# Substitutions in a minibinder against an Alkalihalobacillus phosphatase

The target was a phosphatase from Alkalihalobacillus.

Target sequence: MSKTHILFICTGNTCRSPLAEILLKEKAGSQFDVQSAGIYAFPGSPASAGTTEVLEKRNLKADEHLSQALTLDLVDWADVVLTMTESHRQQLISQYPEHEIKTYSLTSFVEEVGDISDPFGGPVEVYEQTAQQLEYLLHKLIKKLT

Starting binder: HRKIRIQINIRVPKKDKDELIARLRELRARIQSLLSSGKVRNPIVLARPERSEETIEATVNVTLFLN

Predicted structure:
Amino acid sequence: MSKTHILFICTGNTCRSPLAEILLKEKAGSQFDVQSAGIYAFPGSPASAGTTEVLEKRNLKADEHLSQALTLDLVDWADVVLTMTESHRQQLISQYPEHEIKTYSLTSFVEEVGDISDPFGGPVEVYEQTAQQLEYLLHKLIKKLT
Amino acid sequence: HRKIRIQINIRVPKKDKDELIARLRELRARIQSLLSSGKVRNPIVLARPERSEETIEATVNVTLFLN
């Protein structure tokens, strides 16, 4: 059976969406092909130090992550697009209206409210809160899609 | 516990991307109407377009769970 293609979206693809990508790959990589991208990403940036540190505490590595910009090819590749915020969702569907039907904020997709807050510029404790929020939401995501 | 799985194929000429968008928006509205009726829950919509020189073909897979 082919894997479901999931694309996570944030702004720069260095903090939230790489964290979501790597966590989902660890939890359910046998069932999903996962990528992430940023609406305003400069290509080739590594994951932020905060993202790397919270992943290392979980015995996961971010050292192979390089940021990528959102492209039509990436959105076409995805079976479902999951954004870190509602604002990201609105920006994506404005740019790619043919993809509105498969594009959700992650929280709304799993019937939760709110956005995944941006830890950028904060201490590692803020990144840890973000990682815990993502783990909760990803558990619900896996349950919904499997 | 029952679920409905539907596959919808939409093919339009590449020059008619606005028609594709309109048809996908109509499909989305129909799914929302079903949700509002209370007959279904937890929609899962997966979609991948394939683009050629002449056409865009979107395959949309919809899973709905019956209440």

No measurements underlie these structures or outcomes; both are computed predictions.

## Step 1: N9T/R28K

Binder Asn9 had no stable target contact, while Arg28, on helix 1, formed a salt bridge with target Glu100, leaned on Ile101 and sat near the like-charged Arg89. The pair was predicted to be beneficial and was carried forward. Lys28 kept the same partners and Thr9 gained none, so the contacts did not explain the improvement.

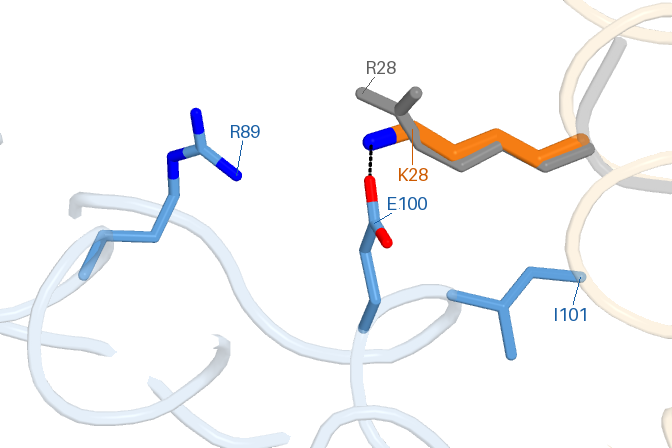
R28K beside target Arg89, Glu100 and Ile101, with the old side chain gray, the new one orange and target residues blue. Each close-up shows one of several predicted models, with close polar atoms joined by dashes; the text counts only contacts that most of the models share.

## Step 2: N42R/R48N

Binder loop residue Asn42 grazed target Glu111 and Lys144. Arg48, on strand 2, hydrogen-bonded to target His5 and paired with Asp79. Predicted affinity decreased sharply against the best design so far. The variant could not be placed reliably, perhaps because short, neutral asparagine cannot replace the salt bridge, though Arg42 may have contributed.

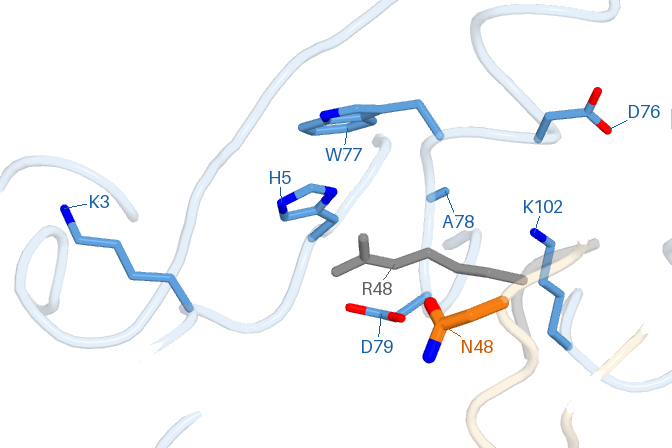
R48N overlaid on the earlier pose, near target His5, Trp77 and Asp79.

## Step 3: D16T/K28Q

Binder Asp16 lay in a loop off the interface, whereas Lys28 paired with target Glu100. This variant came out behind in the prediction. Gln28 still touched target Glu100 and Ile101, but without a charge. The salt bridge was probably worth more than relief from target Arg89.

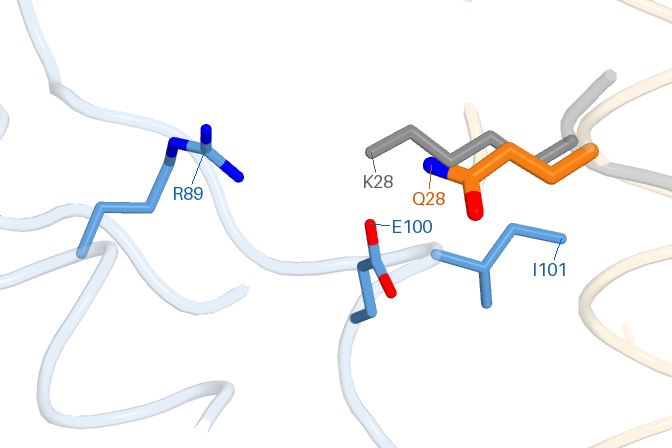
K28Q with target Arg89, Glu100 and Ile101.

## Step 4: K17W/R48H

Binder Lys17 and Arg48 formed salt bridges with target Glu98 and Asp79, respectively. Replacing both was predicted to be strongly deleterious. Trp17 rested against target Glu98 and His48 hydrogen-bonded to target Asp79, while binder Pro49 lost target Asp76. Neither salt bridge survived, suggesting that these acids favored positive partners over mere contact.

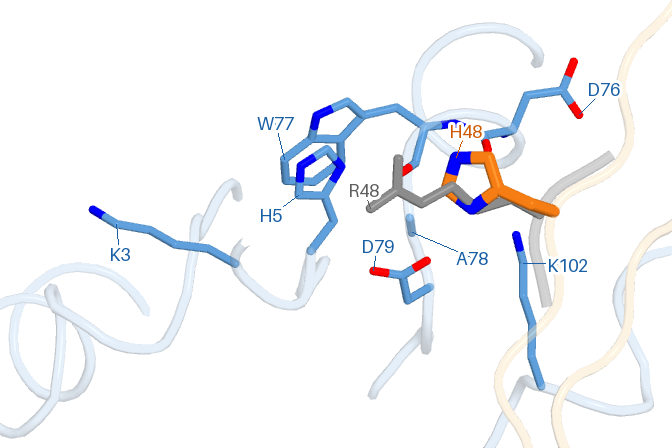
R48H among target residues including His5, Asp76 and Asp79.

## Step 5: L24N/A47L

Binder Leu24 touched target Glu98, and the backbone of Ala47 hydrogen-bonded to target Asp79 and Lys102. Predicted affinity decreased. Leu47 kept those bonds, Asn24 bonded to the backbone of target Glu98, and both reached target Ile101. However, binder Pro43 lost its bond to target Lys144, and binder Arg48 sat less snugly on target Asp79. The larger leucine may have shifted the strand.

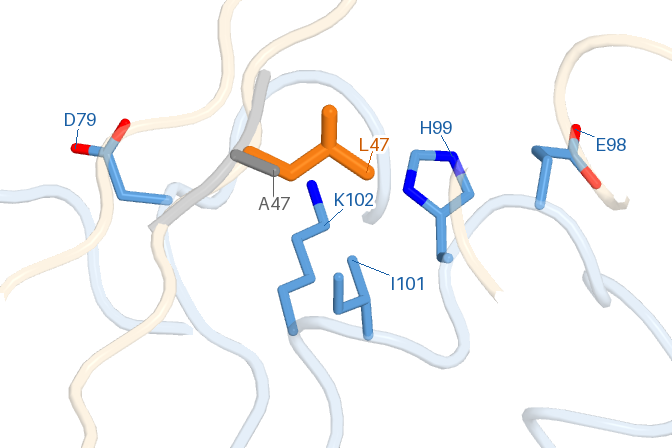
A47L near target Asp79, Ile101 and Lys102.

## Step 6: I21M/I44Y

Ile21, on the binder's helix, lay against target Pro97 and Glu98; Ile44, on its strand, against target Lys144 and Leu145. The pair was predicted to be neutral and was not kept. Both new residues retained these contacts, and Tyr44 added target Phe109. Binder Arg25 lost its salt bridge, so gains and losses may have cancelled.

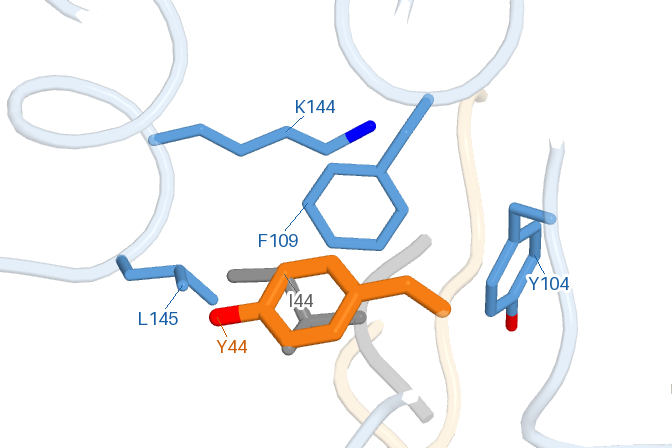
I44Y with target Tyr104, Phe109, Lys144 and Leu145.

## Step 7: R25Q/I44Q

Glutamine replaced both binder Arg25, which paired with target Glu100, and Ile44, next to target Lys144 and Leu145. The design fell far behind in the prediction. Gln25 only brushed its partner, while Gln44 kept its neighbors and bonded to the backbone of target Lys144. That bond apparently could not offset a lost salt bridge and a polar group on a greasy patch.

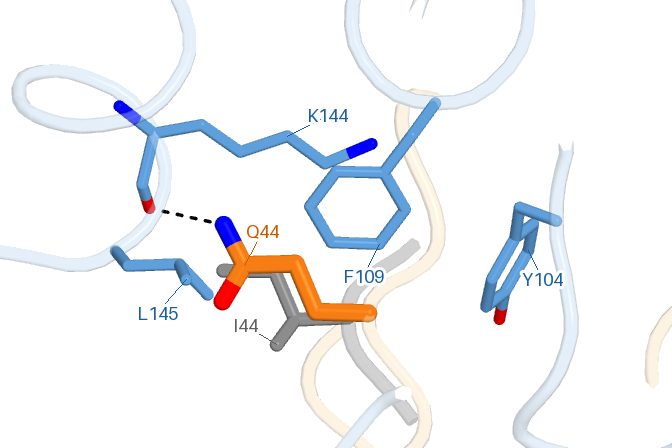
I44Q beside target Tyr104, Phe109, Lys144 and Leu145.

## Step 8: I44M/L46I

On the binder's strand 2, Ile44 contacted target Lys144 and Leu145, and Leu46 nestled against target Thr4, Asp79 and Val80. A large decrease in predicted affinity followed. Met44 kept its partners, but Ile46 retained only target Asp79. Isoleucine branches closer to the backbone than leucine and probably fitted poorly, although its effect was not isolated.

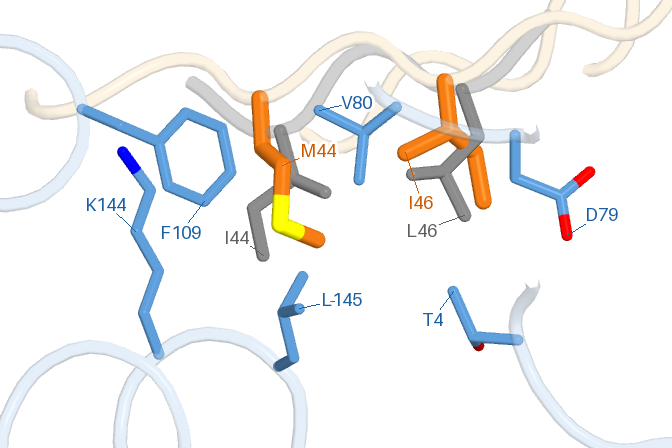
I44M/L46I with target Thr4, Asp79, Val80, Phe109, Lys144 and Leu145.

## Step 9: R25M/V45K

Binder Arg25 paired with target Glu100, and Val45 rested on target Ile101. These substitutions were predicted to be highly deleterious. No dependable binding arrangement emerged. Removing a salt bridge and putting a charge against a hydrophobic residue were both plausible causes.

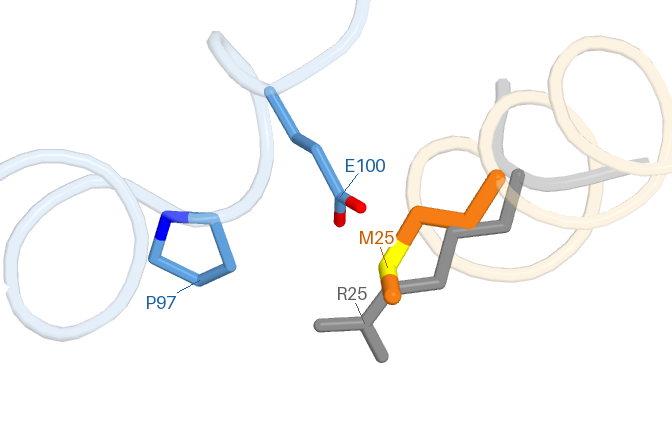
R25M superimposed on the earlier pose, with target Pro97 and Glu100.

## Step 10: P43A/L46R

The backbone of binder Pro43 bonded to target Lys144, while Leu46 touched target Thr4, Asp79 and Val80. Predicted affinity dropped steeply. Ala43 lost the bond, and Arg46 hydrogen-bonded to target Thr4 but left Val80. As in step 8, losing leucine's hydrophobic fit was a likely cost.

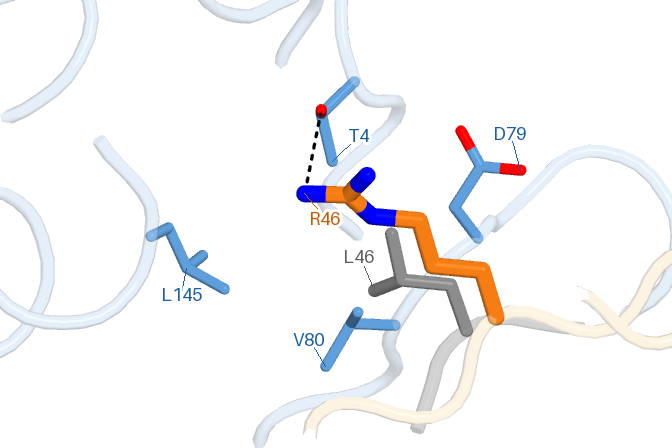
L46R near target Thr4, Asp79, Val80 and Leu145.

## Step 11: R25N/A47S

Binder Arg25 supplied a salt bridge to target Glu100, and Ala47 held target Asp79 and Lys102 through its backbone. The prediction put this pair behind the best design so far. Ser47 preserved alanine's contacts, whereas Asn25 scarcely reached the target, making the missing salt bridge the likelier cause.

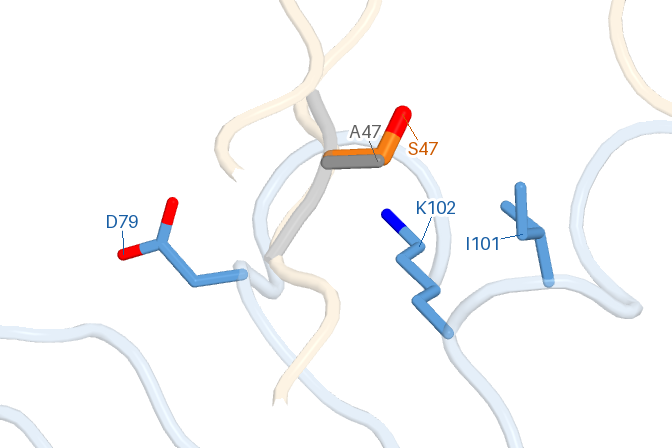
A47S with target Asp79, Ile101 and Lys102.

## Step 12: L46I/R48Y

Binder Leu46 and Arg48 both contacted target Asp79, with the leucine also on target Thr4 and Val80 and the arginine on target His5. Changing them together was predicted to be severely deleterious. The binder adopted a different pose in which neither new residue held a contact, suggesting that the originals had anchored the strand.

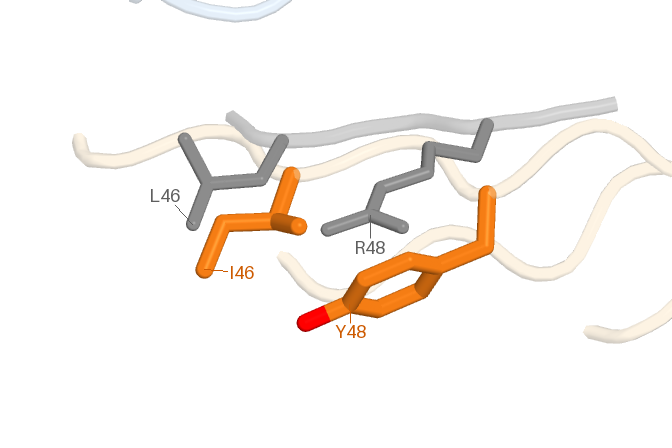
L46I/R48Y with the old binder overlaid on the new pose and no target residue close enough to draw.

## Step 13: R25F/L27W

Aromatics replaced two binder helix residues: Arg25, paired with target Glu100, and Leu27, against target Ile101. The variant came out far behind in the prediction. Neither Phe25 nor Trp27 engaged the target consistently. Bulk seemed a poor substitute for matching charge and shape.

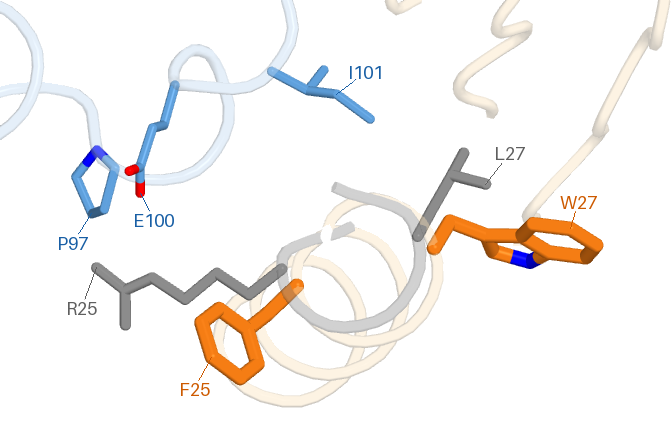
R25F/L27W near target Pro97, Glu100 and Ile101.

## Step 14: A22R/P49I

Binder Ala22, on the helix, had no lasting contact, and Pro49, on strand 2, touched target Asp76 and His99. Predicted affinity increased, making this the best design so far. Ile49 kept both partners, added target Glu98 and formed a backbone-to-backbone hydrogen bond with target Asp76, although binder Pro43 lost its bond. Proline lacks a backbone NH, so supplying one probably helped. Arg22 made no stable contact, but a contribution could not be excluded.

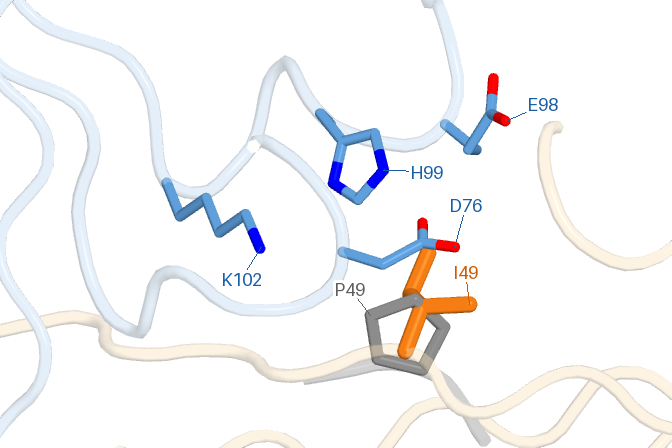
P49I with target Asp76, Glu98, His99 and Lys102.

## Step 15: D18E/E53P

In the updated binder, neither helix residue Asp18 nor loop residue Glu53 engaged the target. Predicted affinity was essentially unchanged, and the pair was dropped. Glu18 and Pro53 also stayed off the interface, which likely explained the result.

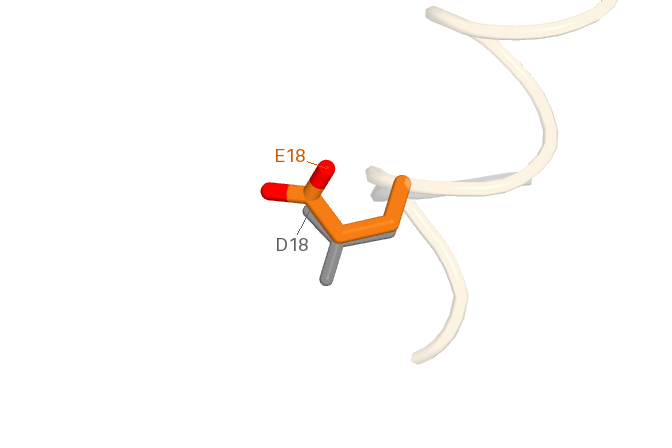
D18E, with no target residue near enough to show.

## Step 16: I21H/I44Q

Binder Ile21 lay on target Pro97 and Glu98, and Ile44 on target Lys144 and Leu145. Their replacement was predicted to be deleterious. His21 kept its neighbors, but Gln44 lost target Leu145, and binder Lys17 and Arg25 lost their salt bridges. The more polar side chains may have loosened both patches.

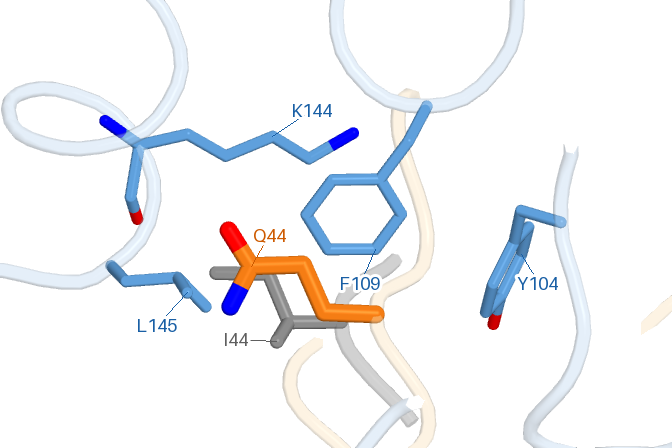
I44Q among target Tyr104, Phe109, Lys144 and Leu145.

## Step 17: P43Y/I44L

Binder Pro43 now only skimmed target Lys144, while Ile44 still touched target Lys144 and Leu145. The variant came out about level in the prediction and was not retained. Tyr43 made only glancing contacts, and Leu44 kept isoleucine's partners while adding target Phe109. As in step 6, this patch seemed to accept another hydrophobic shape without rewarding it.

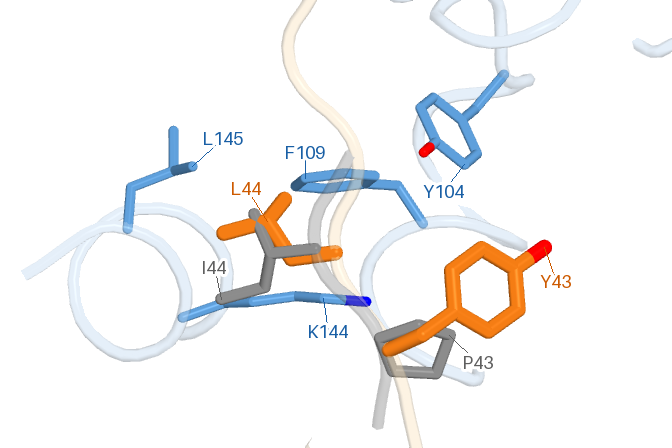
P43Y/I44L with target Tyr104, Phe109, Lys144 and Leu145.

## The final design: N9T/A22R/R28K/P49I

The overall best combined steps 1 and 14. It came out far ahead of the start in the prediction, with a confidently modelled interface.

Final binder: HRKIRIQITIRVPKKDKDELIRRLRELKARIQSLLSSGKVRNPIVLARIERSEETIEATVNVTLFLN

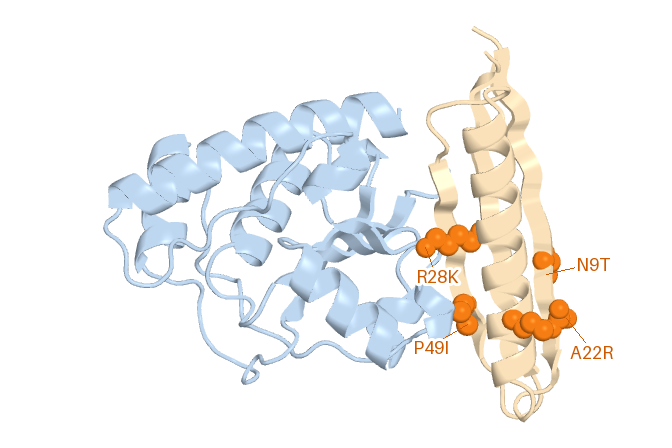
The final complex, with the target pale blue, the binder pale orange and the N9T/A22R/R28K/P49I side chains as orange spheres.

## What this target wants from a binder

Because substitutions came in pairs, preferences at single positions remain inferences.

On the binder's strand 2, the predictions favored leucine at 46 against target Val80 and arginine at 48 against target Asp79. They also favored backbone hydrogen bonds from a small Ala47 and from isoleucine rather than proline at 49. Binder position 44 accepted isoleucine, leucine or tyrosine beside target Leu145. Binder Arg51 paired with target Asp76 and Glu98 but was never varied.

On the binder's helix, the predictions favored positive charges at 17, 25 and 28, facing target Glu98 and Glu100. Aliphatic residues at binder positions 21, 24 and 27, with Val45 from the strand, covered target Pro97, Glu98 and Ile101.

The predictions argued against neutralizing those salt bridges, putting polar groups at the hydrophobic contacts, adding bulk at binder positions 27 or 47, and replacing binder Leu46, even with isoleucine.